Mutations in a minibinder against Lawsonella DI579_01150

The target was the UPF0102 protein DI579_01150 from Lawsonella.

Target sequence: MTDTLTPQELGVLGENLAVQWLEDRHYTIVDRNVRIPGIRGELDIIAFDTETTELVFVEVKTRTTTIAGWPEEAITRKKARTIRMVASEWLSHAYEEPPEGFPDHRGLRFDVLSLLGNPTEGFSFRHFRDVLS

Starting binder sequence: MDIKKVEKFKKLMKIMKDLFVNDDDPADIQIFLNFMEKMRKKILKHFTEEEAEILLKYSDKLIKDFLEKQAQ

Folding the sequences together gives this model.
């Protein structure tokens, strides 16, 4: 691992770690990096929580900050709107053309998974469940 | 009638209502209403008459409940 990652490289690393973290905790990954034509923004991870049977939209926040503290857990009003727009379009398409392994689900959940650290020393994880309810 | 298919579609519409119900921004309200109109078109296109009757009544209830919440 290099001592300095670009923001893009850090984002990719953080997202890959988040996927592994979720899978270790009985989530199934349904889709990633979802963009809808004509809508600005994306959904980082769409996962299925096999324990609650919920379809979960996960925002991944990664920091290697030299400042003490965790990445902000809150979702801004604008980001929440983007998440809702992209999720609604994704669900509409998923019912017509279900992705492989698209599960029966009883509800939706929006989570933040915050990673703080660096590749050399490792990352600490904080999972904030149901942040848009 | 395919009960499982009907129940899945009802769940999608309810989940979408729940996704937007606590957002009072007019733009987000319109996003939900556009979604429900799209769903109603899919109901008429992809379900039998018996199934569609159930789903359209349910969609009407969801839209009514949503709009009443927004008016409070």
């Amino acid at each position: 691992m290099t001592d300095t990652l670009t923001p893009q490289e850090l984002g990719v690393l953080g997202e890959n770690l988040a996927v592994q973290w979720l899978e270790d905790r009985h989530y199934t990954i349904v889709d990633r990096n979802v963009r809808i034509p004509g809508i600005r923004g994306e959904l980082d991870i769409i996962a299925f929580d096999t324990e609650t049977t919920e379809l979960v939209f996960v925002e991944v926040k990664t920091r290697t900050t030299t400042i003490a503290g965790w990445p902000e857990e809150a979702i801004t009003r604008k980001k929440a709107r983007t998440i809702r727009m992209v999720a609604s379009e994704w669900l509409s398409h998923a019912y017509e053309e279900p992705p492989e392994g698209f599960p029966d689900h009883r509800g939706l959940r929006f989570d933040v998974l915050s990673l703080l650290g660096n590749p050399t020393e490792g990352f600490s994880f904080r999972h904030f469940r149901d942040v848009l309810s | 009638m395919d009960i499982k298919k009907v129940e899945k579609f009802k769940k999608l519409m309810k989940i979408m209502k729940d996704l937007f119900v606590n957002d009072d921004d007019p733009a987000d309200i319109q996003i939900f209403l556009n979604f429900m109109e799209k769903m109603r078109k899919k109901i008429l296109k992809h379900f039998t008459e018996e199934e569609a009757e159930i789903l359209l009544k349910y969609s009407d209830k969801l839209i009514k409940d949503f709009l009443e919440k927004q008016a409070q």

All structures and changes in binding described here were computed predictions, and none was measured in the laboratory.

The first variant, K42I, looked like a large improvement in predicted binding over the starting design. On the binder's second helix, lysine had formed a salt bridge with target E96, and isoleucine lay against the same residue without a charge to offer. Elsewhere, binder I15, A27 and F35 gained contacts with target R106, R81 and S88, respectively, while hydrogen bonds to target H105 and R84 and a contact with target L91 were lost. A compact hydrophobic side chain may have seated the helix better than the flexible lysine did. This variant became the working design.

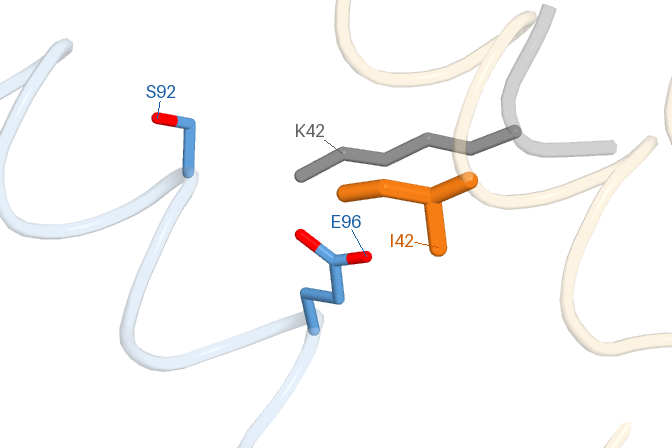
The K42I mutation beside target S92 and E96, with the old side chain in gray, the new one in orange and target residues in blue. Here and below, any dashes link polar atoms that lie close in one sampled model; the text counts only contacts that most of the models share.

The binder with F20L was expected to bind far less avidly than the working design. Position 20, on the first helix, rested against target R84 with either side chain, but binder I15 lost touch with target H105. An aromatic ring presents a broad, flat face to an arginine, and branched leucine was probably a poor substitute for it. F20 was retained.

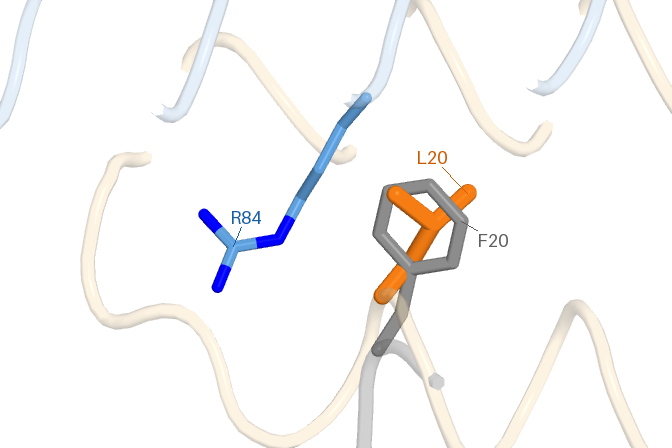
The F20L mutation with target R84.

When the binder was changed by K38Q, the predicted result was impaired binding. This second-helix lysine had paired with target E89 and touched target S92. Glutamine stayed against S92 and hydrogen-bonded to it, and binder M39 reached target Y95, but the salt bridge was gone. Giving up the link to E89 with nothing in its place may have outweighed those gains. The mutation was set aside.

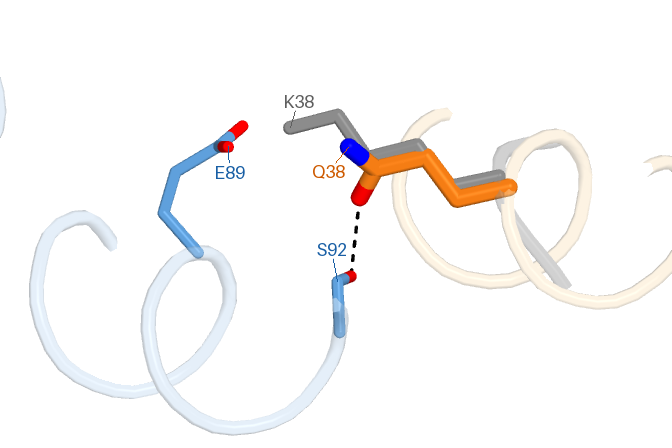
The K38Q mutation with target E89 and S92.

The F20M mutant looked like a long step backward in modelled binding. Methionine kept the first helix in contact with target R84, which binder V21 now also touched. However, binder D23 in the loop switched its salt bridge from target R84 to R77, and binder I15 and F35 parted from target H105 and S92, respectively. As with leucine, hydrophobic character without a ring seemed insufficient, and F20 stayed.

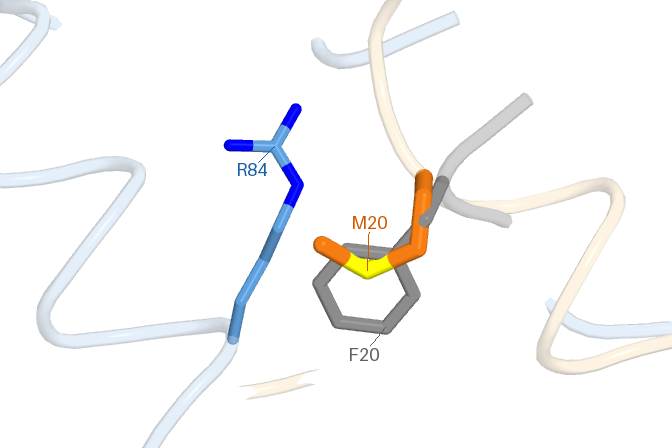
The F20M mutation with target R84.

With I42Y, the binder was predicted to hold the target much less avidly than the working design did. Isoleucine had fitted against target E96, whereas the tyrosine variant could not be placed on the target reliably, leaving no new contacts to interpret. The large ring may have been too bulky for this part of the second helix. The working design kept I42.

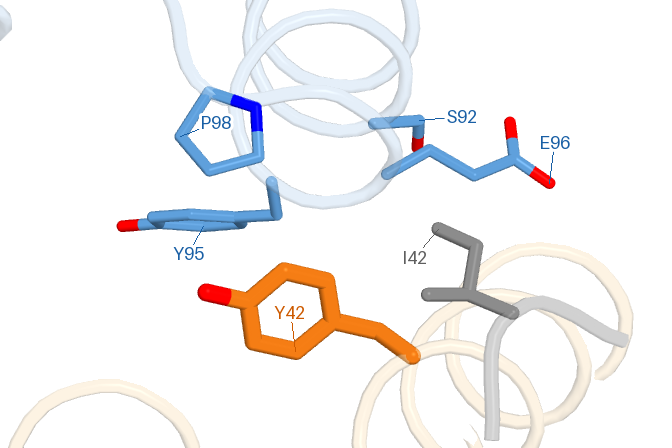
The I42Y mutation with target S92, Y95, E96 and P98.

The F20W mutation had no net effect on computed binding. Tryptophan preserved the contact with target R84, extended to target M85 and hydrogen-bonded to target S88. Along the same helix, binder L19 gained contacts with R84, binder K11 replaced K8 as the partner of target D104, and binder I15 drew away from target H105 and R106. Set beside leucine and methionine, the result suggested that an aromatic ring was what mattered here, with no net reward for a larger one. F20 remained in place.

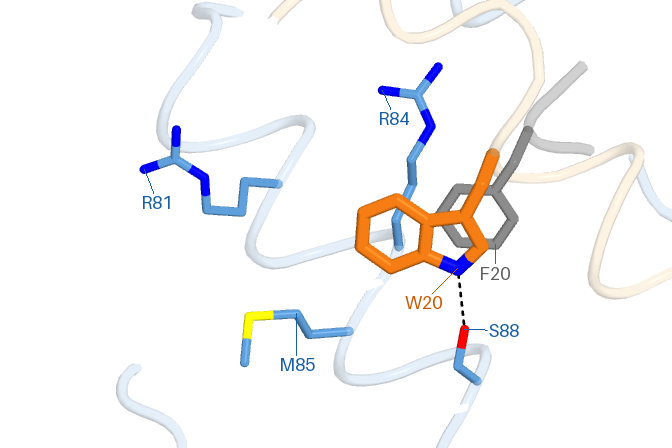
The F20W mutation with target R81, R84, M85 and S88.

In the predictions, the L19W mutant looked like a major improvement. Leucine, near the end of the first helix, had touched target L108 and F110. Tryptophan kept L108 and exchanged F110 for target F57, R84 and A87, with a backbone hydrogen bond to R84, while binder D25 settled against target R77. The broad indole apparently filled a largely hydrophobic space between the target's strands and helix that leucine could not span. L19W joined K42I in the working design.

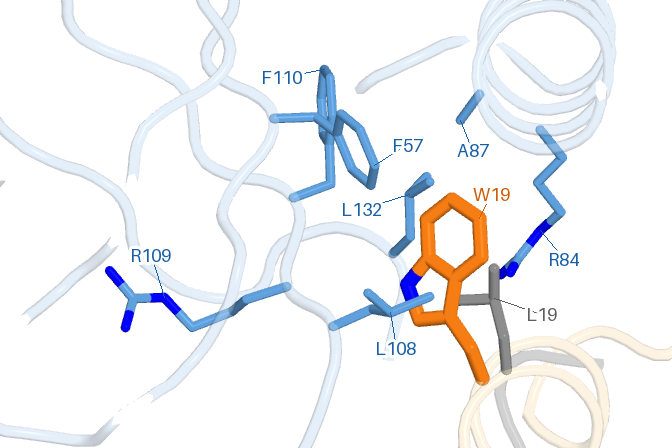
The L19W mutation with target F57, R84, A87, L108, R109, F110 and L132.

The binder carrying W19F was expected to bind less avidly than the new working design. Phenylalanine still met target R84 and L108, but it lost target F57 and A87 along with the backbone hydrogen bond. An aromatic ring alone was therefore probably not enough at this position, where the reach of tryptophan seemed to count. W19 was kept.

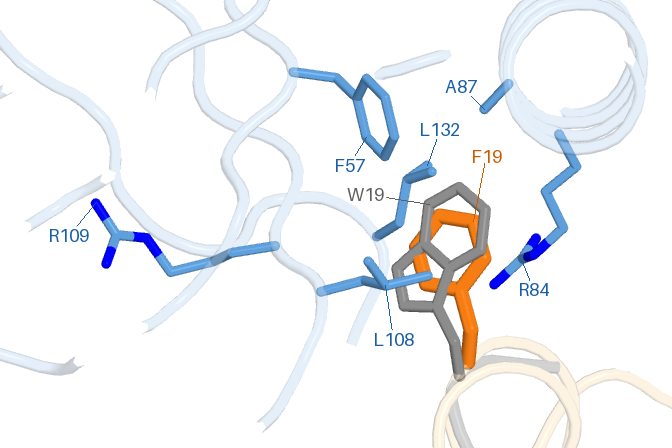
The W19F mutation with target F57, R84, A87, L108, R109 and L132.

Changing the binder by A27W left predicted binding about where it was. Alanine, at the start of the second helix, lay against target R81, and tryptophan did the same without finding another partner. The extra bulk presumably had no pocket to fill, and the mutation was not carried forward.

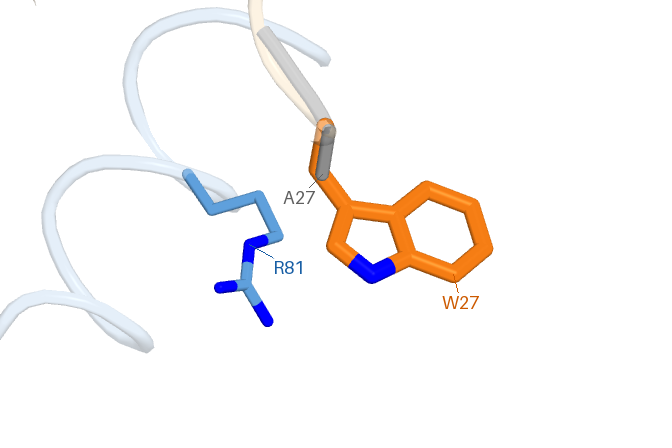
The A27W mutation with target R81.

The F35H mutant looked like a severe setback for computed binding. From the middle of the second helix, phenylalanine had covered target S88, L91, S92 and Y95, a patch along one face of a target helix. Histidine made only a hydrogen bond to S92. The smaller, more polar ring likely sacrificed more buried surface than that bond could repay. F35 was retained.

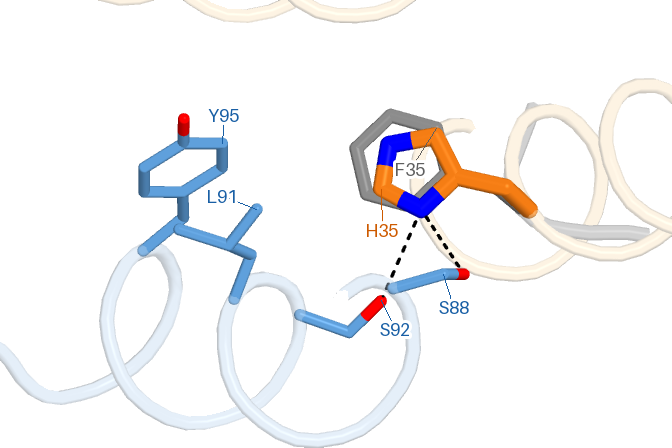
The F35H mutation with target S88, L91, S92 and Y95.

The F9M variant was predicted to bind about as avidly as the working design. This first-helix phenylalanine only grazed target Y95, and methionine made no persistent contact with the target. The salt bridge to target D104 passed from binder K8 to K11, apparently an even exchange. Position 9 seemed peripheral to recognition and was left as phenylalanine.

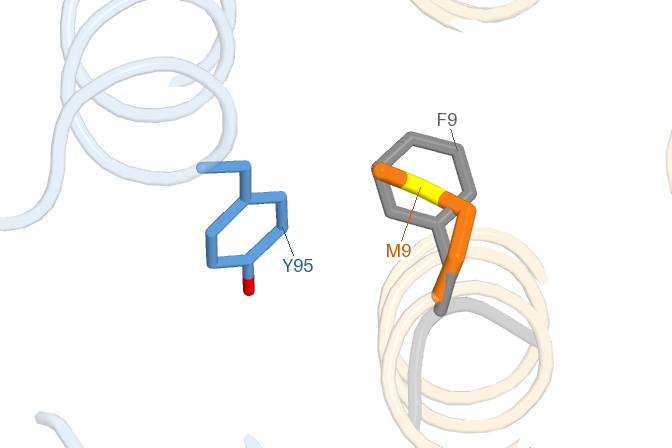
The F9M mutation with target Y95.

The M16L mutation impaired modelled binding. Methionine had extended from the first helix to sit against target S88 and L91, whereas leucine merely brushed those residues and target L108. Both side chains are hydrophobic, so the difference probably lay in shape, with the longer, unbranched methionine reaching a surface that leucine could not fit closely. M16 stayed.

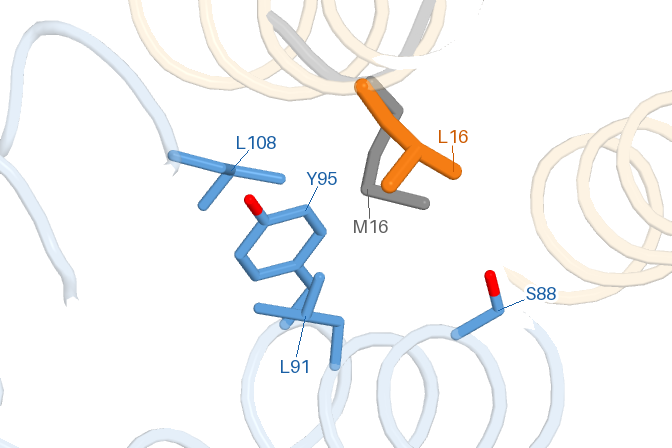
The M16L mutation with target S88, L91, Y95 and L108.

The K38N mutant looked like a wash in the predictions. Like glutamine, asparagine gave up the salt bridge to target E89 and hydrogen-bonded to target S92. This time, however, binder N34 formed a hydrogen bond to E89. Binder M16 also gained target L108, while binder F35 lost S92. Keeping E89 engaged through a neighbor may explain why asparagine was tolerated where glutamine was not. The working design continued with K38.

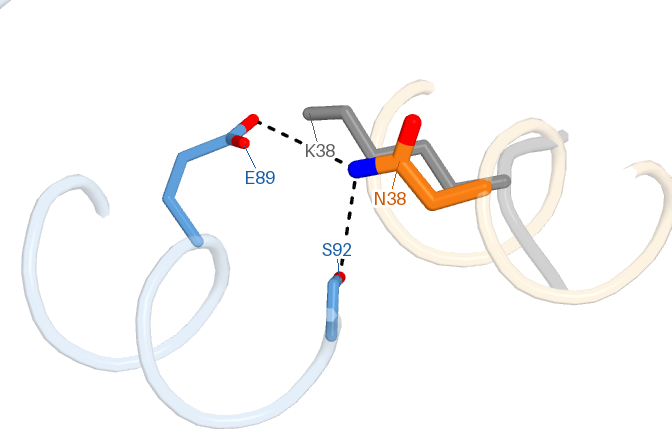
The K38N mutation with target E89 and S92.

With I31M, the binder was expected to bind less avidly than the working design. Isoleucine on the second helix had rested on target M85. Methionine touched target R81 and R84 as well, while binder D25 lost its close contact with target R77. The contacts did not clearly explain the decline, although a longer, more flexible side chain might have disturbed the nearby loop. The mutation was dropped.

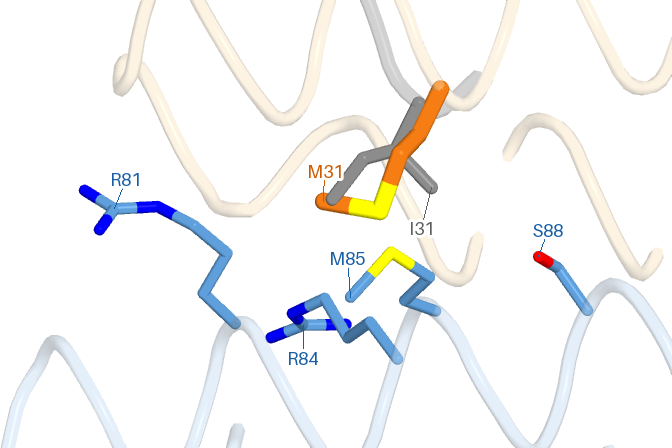
The I31M mutation with target R81, R84, M85 and S88.

When K11Q was introduced, no net change in predicted binding followed. Lysine and glutamine at this first-helix position both made only glancing contact with target H105 and R106. The positive charge seemed to contribute little at so loose a contact, and K11 was left in place.

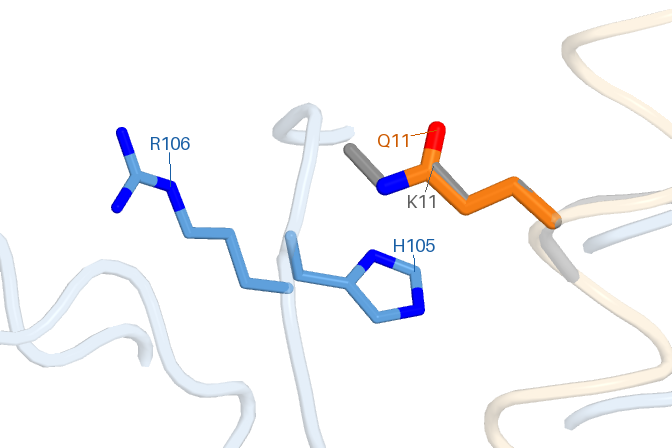
The K11Q mutation with target H105 and R106.

The D25S mutant looked neither better nor worse in computed binding. Aspartate in the binder's loop had lain against target R77 and formed a salt bridge with target R81. Serine only skimmed R77, and binder D28 also lost a salt bridge to target R84. These losses had no evident cost, perhaps because exposed charges can be satisfied nearly as well by water. The mutation was not adopted.

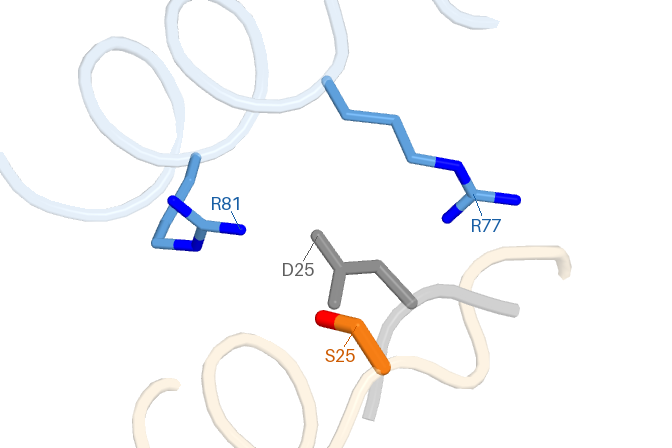
The D25S mutation with target R77 and R81.

The binder with L12R was predicted to bind more avidly than the working design. Leucine on the first helix had leaned against target Y95, and arginine preserved that contact, while neighboring binder K11 closed up against target R106. Arginine can offer an aromatic ring both an aliphatic stem and a flat, charged tip, which may have suited Y95, though the contacts did not establish the cause. L12R was added to the working design.

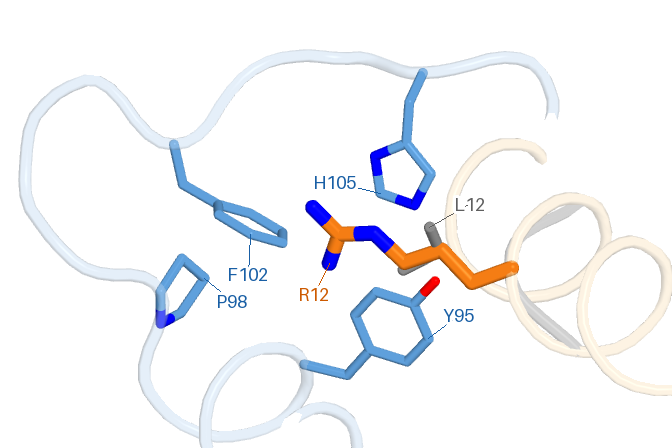
The L12R mutation with target Y95, P98, F102 and H105.

Changing the binder by K11N had no net effect on modelled binding. Lysine now lay against target R106, and asparagine had no lasting contact with the target. That this contact could be removed without penalty suggested it was not the main source of the gain from L12R. K11 was retained.

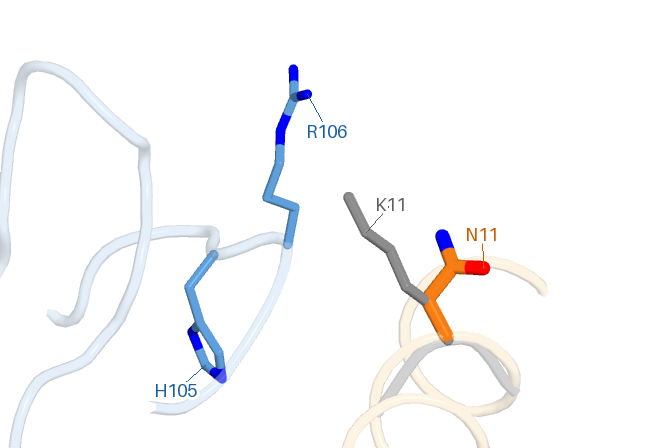
The K11N mutation with target H105 and R106.

The best design of the series combined L12R, L19W and K42I. Its predicted binding was far better than that of the starting design, and its interface was modelled with confidence.

Final binder sequence: MDIKKVEKFKKRMKIMKDWFVNDDDPADIQIFLNFMEKMRKIILKHFTEEEAEILLKYSDKLIKDFLEKQAQ

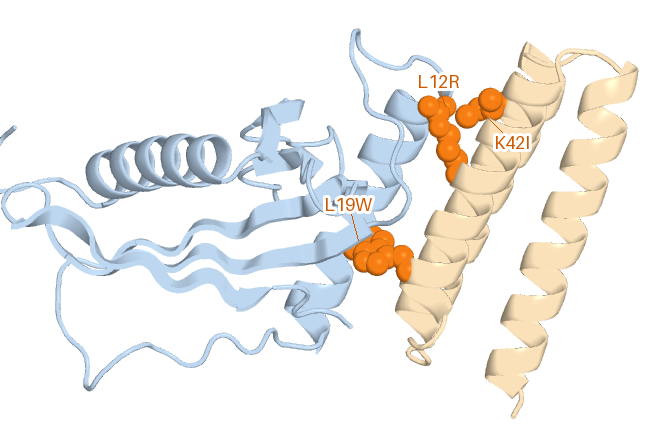
The whole final complex, with the target in pale blue, the binder in pale orange and the side chains changed by L12R, L19W and K42I as orange spheres.

For this target, the predictions favored closely fitted hydrophobic and aromatic side chains on both binder helices. On the first, they favored tryptophan at 19 to span target F57, R84, A87 and L108, an aromatic ring at 20 against target R84, methionine at 16 against target S88 and L91, and arginine over leucine at 12 beside target Y95. On the second, they favored phenylalanine at 35 across target S88, L91, S92 and Y95, with isoleucines at 31 and 42 against target M85 and E96. Target E89 appeared to need a polar partner, whether binder K38 or a nearby hydrogen bond donor.

The predictions disfavored leucine or methionine at binder position 20, histidine at 35, lysine or tyrosine at 42, and the smaller leucine or phenylalanine at 19. Even the modest exchanges M16L, I31M and K38Q carried a predicted cost. Binder positions 9, 11, 25 and 27 tolerated the substitutions tried but gained nothing from them. Overall, predicted binding seemed to depend more on side-chain shape at the central contacts than on salt bridges at the rim.